# Editing a nanobody against a bacterial Ig-like domain

The target is a bacterial Ig-like domain-containing protein from Bacillota.

Target sequence: MRKWISAAAVGMALMALVSCGKSDHFDPNTLEQSTVGELSSDVTMRLSQEEFRSVPSELSLVITNHTGEEYTYGSEYHLEVYLDDQWYILPAEEELYFTSIGVMLQPDGINSENIAPEEYREHLPAGHYRVVKEFYGAGGEITAAAEFSISE

Starting nanobody, numbered sequentially along the chain: QVQLQESGGGLVQAGGSLRLSCAASGGTVSDYNMGWFRQAPGKEREFVAASNPRLGLLYYADSVRGRFTISRDNAKNTVYLEMNSLKPEDTAVYYCAAASRDKLSLWLEDLYAFWGQGTQVTVSS

A model of the two together, with the target as the first chain:
């Protein structure tokens, strides 16, 4: 294994060339700032887990309606990343599709669903993120989010 | 104000394929989230497919998933619906529609401000 062990020494030089910051960071100049304004207190979301070492393949989301109003929503969500004190829209890495089935969120109701953030992006650098969803009621659209972190 | 014109409808045997086109004028398809809806005789208009290029998201009704593909050609200012493995229950008038790029739940008909006139698709058994 003489020649390929010597090629492993070239791999050491490659480790030095992969500076820790370059491939592991989003550049805010390549991303669109979030257009999400104030999040709703009428409908809130929480994740079953909020801290990960890598992007989860499956994640439970609990949705709570704190009002006497009815809302409609679908399985679609998007991710945002927190950079330099601002939220930025994080597009799906490859085109991601959702089955479009309207779900009713009853007055004072609680719904749950599973999402697959790894399908949205196979890899996420260490950082701070949120899942964003929209809900539609008689008064128009409202937005809720649930935050999570990816550590080293 | 964007105007939309569908084409490519027609008669096809079950198991066949068609490609619908939606040409835009007076506006640019890349400025909109684009969707396809359909209405069979005696039924309500229903969602078929949509795309949100800003987020990289595609939307399909469960009844067409795996058979239909929505796509865009920004240079031609045109949106397509490629329909494969067609079934008699796909028989309908198909409509192209446009929504503001900030709308996310693209399966909701009420989010779409601009509509084409429709093209008939008939799938014979």
């Amino acid at each position: 294994m003489r020649k390929w062990i010597s090629a492993a020494a070239v791999g050491m030089a490659l480790m030095a060339l992969v500076s820790c910051g370059k491939s592991d960071h989003f550049d805010p100049n390549t991303l669109e700032q979030s257009t999400v304004g104030e999040l709703s207190s009428d409908v809130t979301m929480r994740l079953s887990q909020e801290e990960f070492r890598s992007v989860p393949s499956e994640l439970s989301l609990v949705i709570t309606n704190h009002t006497g109003e009815e809302y409609t929503y679908g399985s679609e969500y998007h991710l945002e990343v927190y950079l330099d004190d601002q939220w930025y829209i994080l597009p799906a890495e490859e085109e991601l599709y959702f089955t479009s089935i309207g779900v009713m969120l009853q007055p004072d109701g609680i719904n749950s669903e599973n999402i697959a953030p790894e399908e949205y992006r196979e890899h996420l650098p260490a950082g701070h993120y949120r899942v964003v969803k929209e809900f539609y009621g008689a008064g128009g659209e409202i937005t809720a989010a649930a935050e999570f972190s990816i550590s080293e | 104000q964007v105007q939309l014109q569908e084409s490519g409808g027609g008669l096809v045997q079950a198991g066949g394929s068609l490609r619908l086109s939606c040409a835009a004028s007076g506006g640019t398809v890349s400025d909109y989230n684009m969707g396809w809806f359909r209405q069979a005789p005696g039924k309500e208009r229903e969602f078929v497919a949509a795309s949100n290029p800003r987020l990289g998201l595609l939307y399909y009704a469960d009844s067409v998933r795996g058979r239909f593909t929505i796509s865009r050609d920004n240079a031609k200012n045109t949106v397509y619906l490629e329909m494969n493995s067609l079934k008699p229950e796909d028989t309908a008038v198909y409509y192209c529609a446009a929504a503001s790029r900030d709308k996310l739940s693209l399966w909701l008909e009420d989010l779409y401000a601009f509509w084409g006139q429709g093209t008939q698709v008939t799938v014979s058994s």

Every structure and binding effect described here is computed, and none has been measured.

## Design 1: positions 57 and 111

Changing leucine 57 to tyrosine in CDR2 and leucine 111 to methionine in CDR3 is predicted to diminish binding sharply. Leu57 packs against the target's Leu96 and Phe98. Tyrosine keeps both and also reaches Tyr77, His78 and Tyr120, while methionine, like leucine, rests on target Tyr136. These contacts don't explain the loss, and neither edit can be blamed alone.

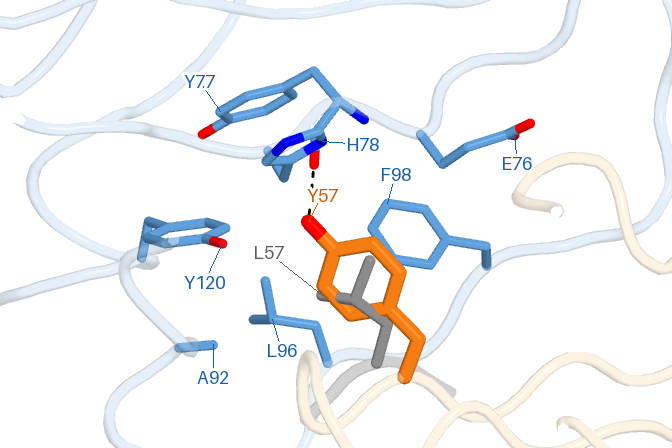
Leucine 57 to tyrosine near Tyr77, Leu96 and Phe98, with the old side chain gray, the new one orange and target residues blue. Only one of the repeated predictions is pictured each time, with dashes for its possible hydrogen bonds; only those that persist from model to model count as bonds in the text.

## Design 2: position 54

Arginine 54 to serine, in CDR2, comes out far behind in the prediction. Arginine forms a salt bridge with target Glu32, which the short, neutral serine only grazes. Losing that charge pair is a likely cause, although CDR3 also gives up contacts, including the salt bridge from Lys103 to target Glu141.

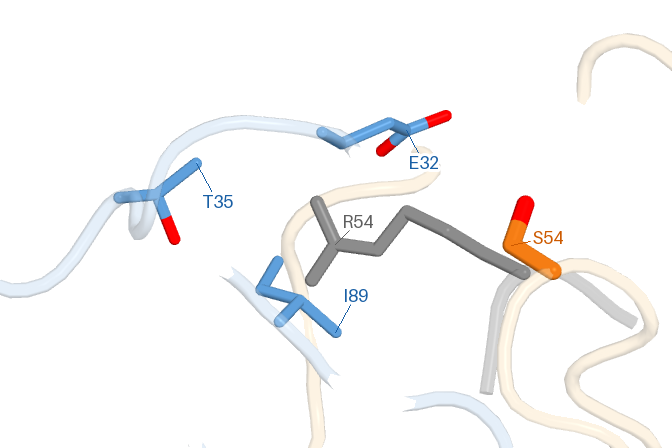
Arginine 54 to serine, beside target Glu32 and Thr35.

## Design 3: position 54

With arginine 54 to histidine, predicted binding diminishes. Histidine is larger than serine but mostly uncharged at neutral pH, and it too makes only glancing contact with the target's Glu32 and Pro91. The site seems to favor a long, positive side chain.

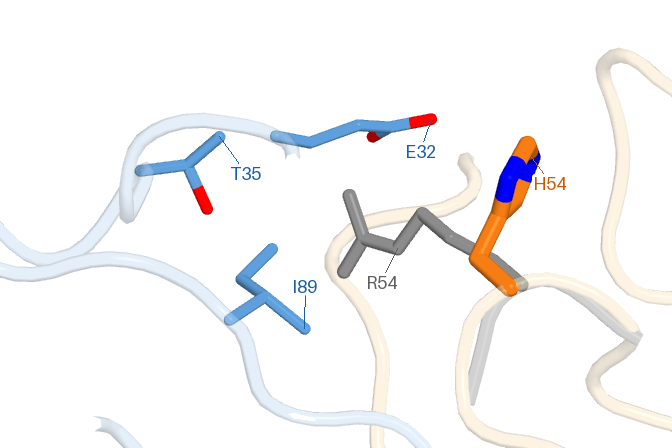
Arginine 54 to histidine, beside target Glu32 and Thr35.

## Design 4: positions 55 and 57

Two CDR2 edits, leucine 55 to phenylalanine and leucine 57 to threonine, put the design well behind in the prediction. Phenylalanine keeps leucine's contact with target His78 and adds Ile89, while threonine loses Phe98. The binder's Gly56 and Tyr60 also lose backbone hydrogen bonds to target Leu96 and Ser100. Either edit could be disturbing this pairing of backbones.

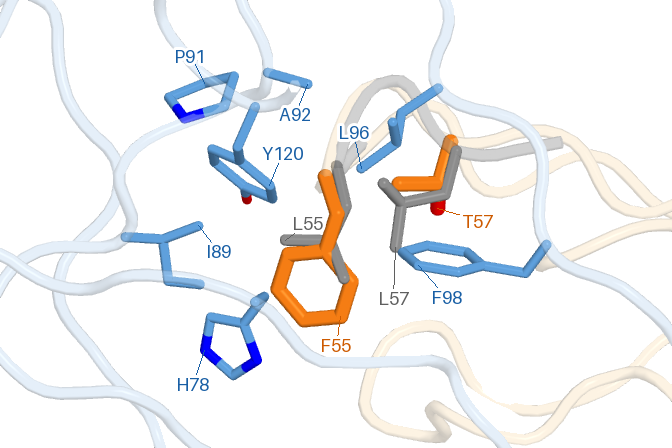
Leucine 55 to phenylalanine and leucine 57 to threonine, among target His78, Ile89, Leu96 and Phe98.

## Design 5: positions 57 and 104

Leucine 57 to isoleucine, together with leucine 104 to tyrosine in CDR3, is predicted to boost binding, and this becomes the running best. Isoleucine keeps only the contact with target Phe98. Leu104 simply packs on target Glu134, whereas tyrosine also meets His78 and hydrogen-bonds to Thr35 and, through backbone, to Glu141. The binder's Ser105 switches from target Glu76 to Glu141, and Lys103 loses its salt bridge. A polar group may suit the surroundings of 104, but the edits aren't separated here.

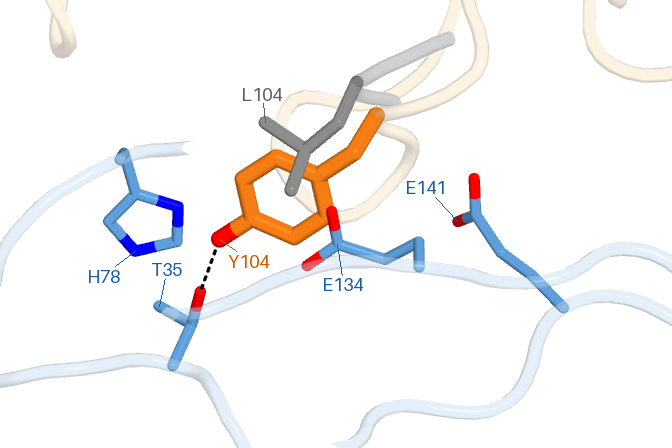
Leucine 104 to tyrosine, among target Thr35, His78, Glu134 and Glu141.

## Design 6: position 103

Lysine 103 to glycine, in CDR3, falls behind the running best in the prediction. Both residues hardly reach target Glu141, so direct contacts say little. Glycine may loosen the loop, or the positive charge may help from a distance on this acidic surface.

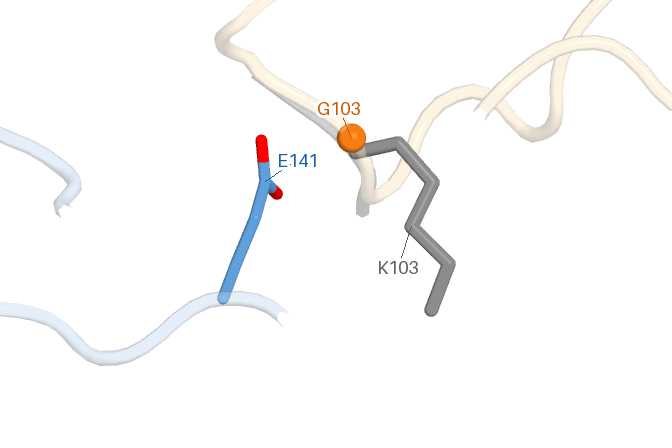
Lysine 103 to glycine, near target Glu141.

## Design 7: positions 54 and 55

Pairing arginine 54 to glutamine with leucine 55 to tryptophan diminishes predicted binding greatly. The old residues supply the salt bridge to target Glu32 and the packing on His78. The new complex is too uncertain to read contacts from, so lost charge and added bulk are both only suspects.

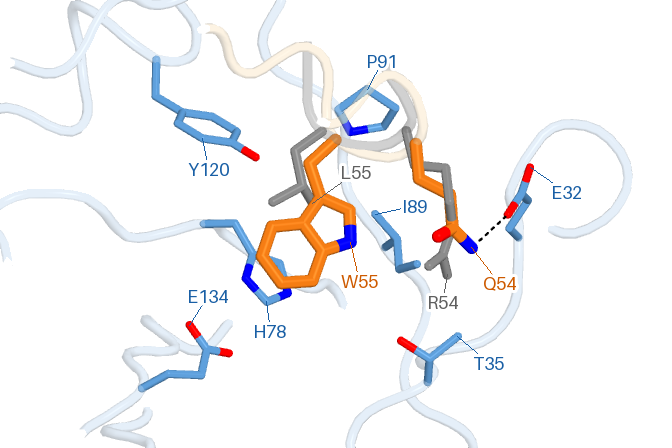
Arginine 54 to glutamine and leucine 55 to tryptophan, near target Glu32 and His78.

## Design 8: position 54

Arginine 54 to histidine, now made on the running best from design 5, comes out behind in the prediction. This time histidine packs against target Glu32 and hydrogen-bonds to it. A neutral hydrogen bond apparently cannot replace arginine's salt bridge.

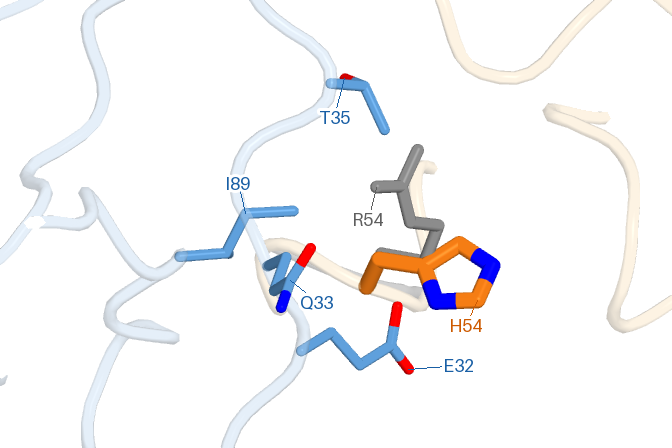
Arginine 54 to histidine, with target Glu32, Gln33 and Thr35.

## Design 9: position 104

Tyrosine 104 to threonine leaves predicted binding about level, and tyrosine stays. Threonine gives up the target's Thr35 and His78 but gains a hydrogen bond to Glu134. A large ring seems unnecessary when a small polar side chain can find a partner of its own.

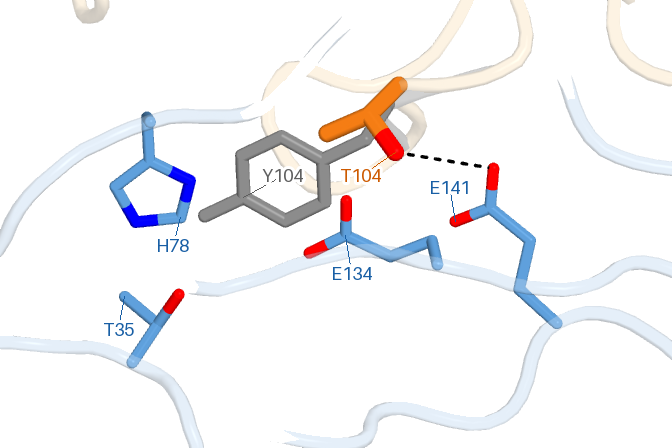
Tyrosine 104 to threonine, among target Thr35, His78 and Glu134.

## Design 10: position 56

Glycine 56 to arginine, in CDR2, comes out ahead in the prediction and is carried forward. Glycine offers just a backbone hydrogen bond to target Leu96. Arginine keeps it, packs against Pro91 and hydrogen-bonds to the backbone of Ala92. These additions, perhaps helped by the target's acidic stretch from Glu93 to Glu95, seem to outweigh repulsion from its nearby Arg121.

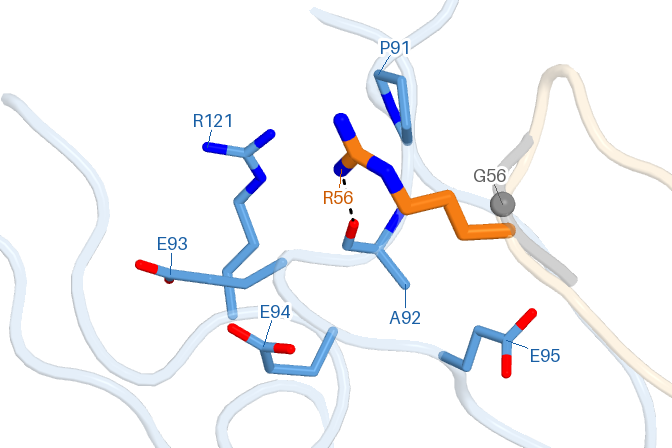
Glycine 56 to arginine, with target Pro91, Ala92, Glu93 to Glu95 and Arg121.

## Design 11: position 56

A large drop in predicted binding follows arginine 56 to threonine. No reliable placement emerges for the binder, so what replaces arginine's contacts with target Pro91, Ala92 and Leu96 is unknown. Since glycine is workable here, lost reach may be only part of it: branched threonine could also strain the backbone.

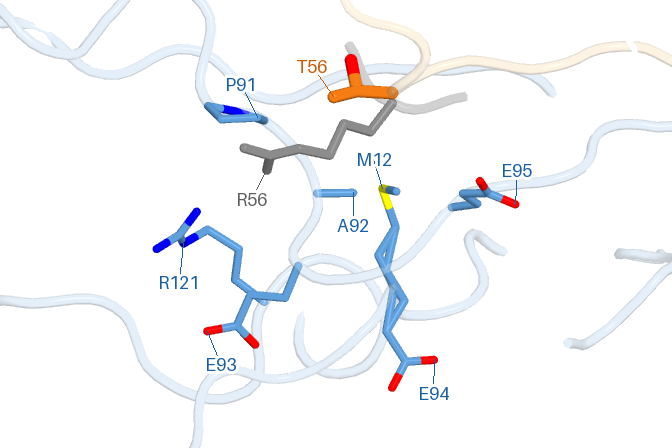
Arginine 56 to threonine, near target Pro91, Ala92 and Arg121.

## Design 12: position 57

Reverting isoleucine 57 to leucine makes little difference to the prediction, so isoleucine remains. Leucine regains target Leu96 alongside Phe98, while the binder's Arg56 and Arg65 lose packing on target Pro91 and Tyr97. The tie suggests that design 5 owes its gain mainly to position 104.

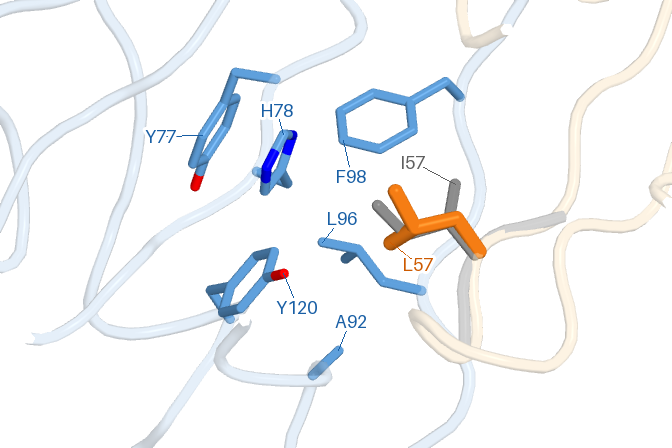
Isoleucine 57 to leucine, beside target Leu96 and Phe98.

## Design 13: positions 59 and 110

Tyrosine 59 to asparagine in CDR2, with aspartate 110 to leucine in CDR3, comes out about even in the prediction, and neither is kept. Tyrosine packs on target Glu76. Asparagine does too, and adds packing on Phe98 and hydrogen bonds to Glu76 and the Ser100 backbone. Leucine loses aspartate's hydrogen bond to target Tyr136 and finds no lasting partner. The effects may cancel, or both may be small.

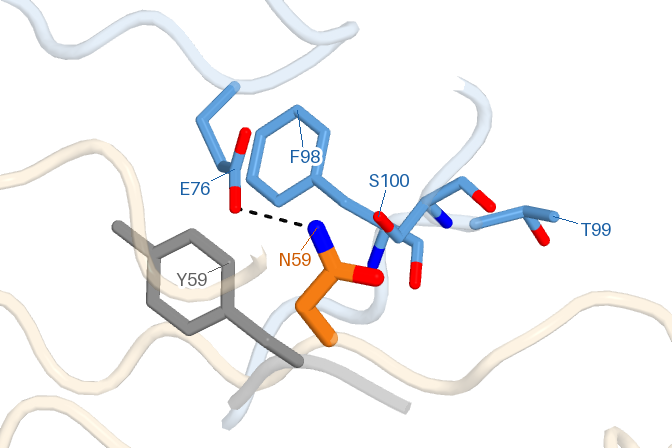
Tyrosine 59 to asparagine, with target Glu76, Phe98 and Ser100.

## Design 14: position 55

Leucine 55 to lysine is predicted to diminish binding steeply. Lysine retains the packing on target His78 and the backbone bond to Ala92, and even adds a hydrogen bond to His78 and a salt bridge to Glu134. Elsewhere, the binder's Asp110 lets go of target Tyr136. The new bonds may not repay the cost of pulling a charge out of water into a spot that suits leucine.

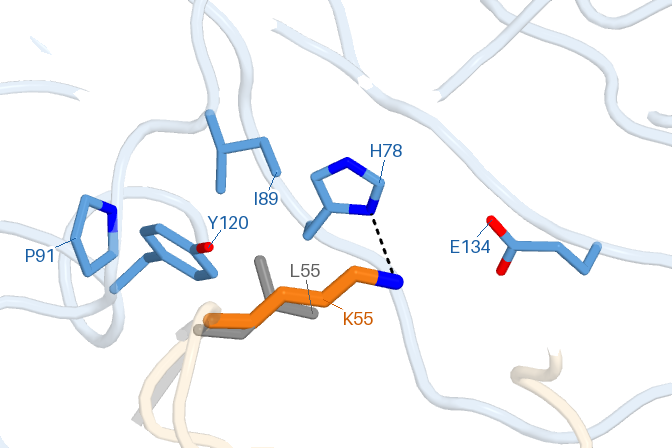
Leucine 55 to lysine, among target His78, Ile89 and Glu134.

## Design 15: position 107

The prediction places tryptophan 107 to histidine, in CDR3, behind the running best. Tryptophan spreads across the target's Tyr73, Gly74 and Ser100, while histidine reaches only Ser100. The smaller ring probably covers too little of this patch.

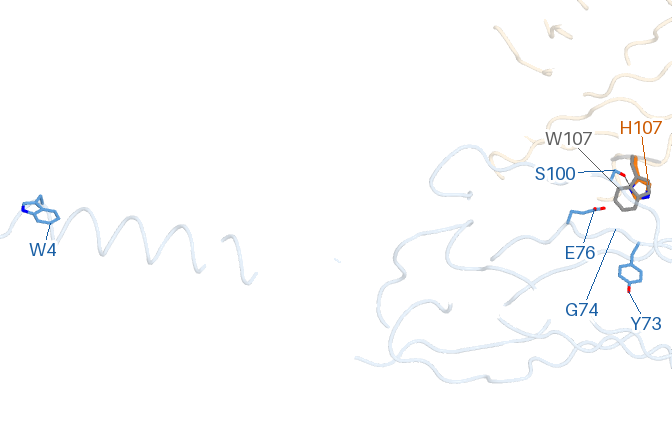
Tryptophan 107 to histidine, against target Tyr73, Gly74 and Ser100.

## Design 16: position 57

Predicted binding holds about steady with isoleucine 57 to glutamate, and the running best is unchanged. Glutamate still packs on target Phe98 and adds packing and a hydrogen bond with Tyr120. Its carbon stem may stand in for isoleucine while the charged tip finds a polar partner.

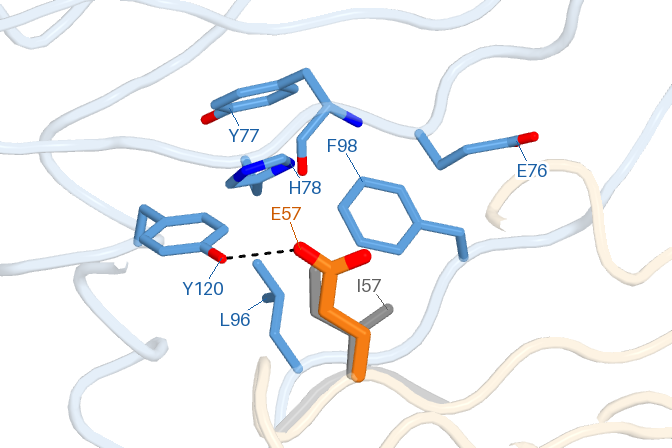
Isoleucine 57 to glutamate, beside target Phe98 and Tyr120.

## Design 17: positions 105 and 111

In CDR3, serine 105 to alanine plus leucine 111 to methionine diminishes predicted binding. Alanine keeps the backbone hydrogen bond to target Glu141 but loses the one made by serine's hydroxyl. Methionine preserves the packing on target Tyr136. The missing hydroxyl is a plausible cause, but methionine also appears in design 1 and cannot be cleared.

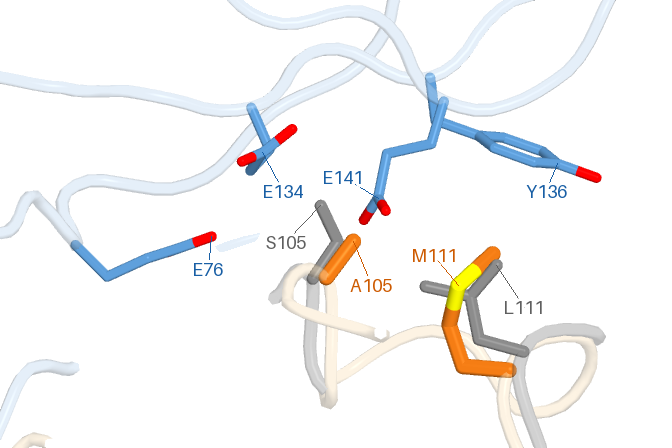
Serine 105 to alanine and leucine 111 to methionine, near target Tyr136 and Glu141.

## Design 18: positions 104 and 110

Tyrosine 104 to histidine and aspartate 110 to arginine together come out ahead in the prediction, giving a new running best. Histidine trades tyrosine's bonds to target Thr35 and Glu141 for one to Glu134. Arginine only brushes target Tyr136, where aspartate makes a hydrogen bond. The binder's Lys103 regains its salt bridge to target Glu141 and Ser105 its bond to Glu76, though Tyr60 loses backbone pairing with Phe98 and Ser100. Swapping a negative charge for a positive one may suit this acidic target, but neither edit is tested alone.

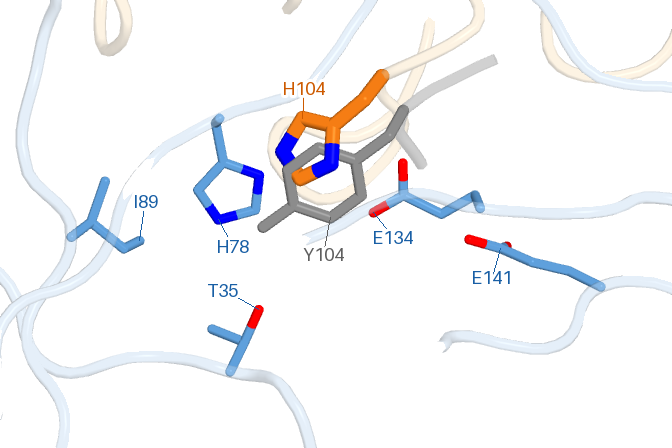
Tyrosine 104 to histidine, among target Thr35, His78, Glu134 and Glu141.

## What this target wants

Design 18 is the best overall, with a confidently modelled interface and predicted binding far ahead of the start. It carries glycine 56 to arginine, leucine 57 to isoleucine, leucine 104 to histidine and aspartate 110 to arginine.

Final sequence: QVQLQESGGGLVQAGGSLRLSCAASGGTVSDYNMGWFRQAPGKEREFVAASNPRLRILYYADSVRGRFTISRDNAKNTVYLEMNSLKPEDTAVYYCAAASRDKHSLWLERLYAFWGQGTQVTVSS

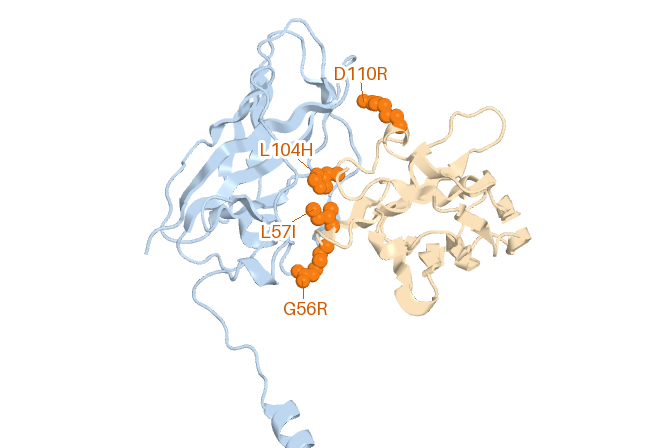
The final complex, with the target pale blue, the binder pale orange and side chains that differ from the start as orange spheres.

The predictions favor a CDR2 whose backbone, at positions 55, 56 and 58, pairs with the target's Ala92, Leu96 and Phe98. They favor arginine at 54 for target Glu32, leucine at 55 against His78, and arginine at 56 reaching Ala92. Position 57 is more forgiving, with isoleucine, leucine and glutamate all packing on target Phe98.

In CDR3, they favor lysine at 103 near target Glu141, a hydrogen-bonding side chain at 104 beside Glu134, and tryptophan's broad ring at 107 over Tyr73, Gly74 and Ser100. Serine at 105, arginine at 110 and leucine at 111 have support only from paired edits.

The changes they disfavor are removing the positive charge at 54 or 103, putting lysine or possibly a bulky ring at 55, placing threonine at 56, and shrinking the ring at 107. Extra contacts alone are no guarantee of better predicted binding.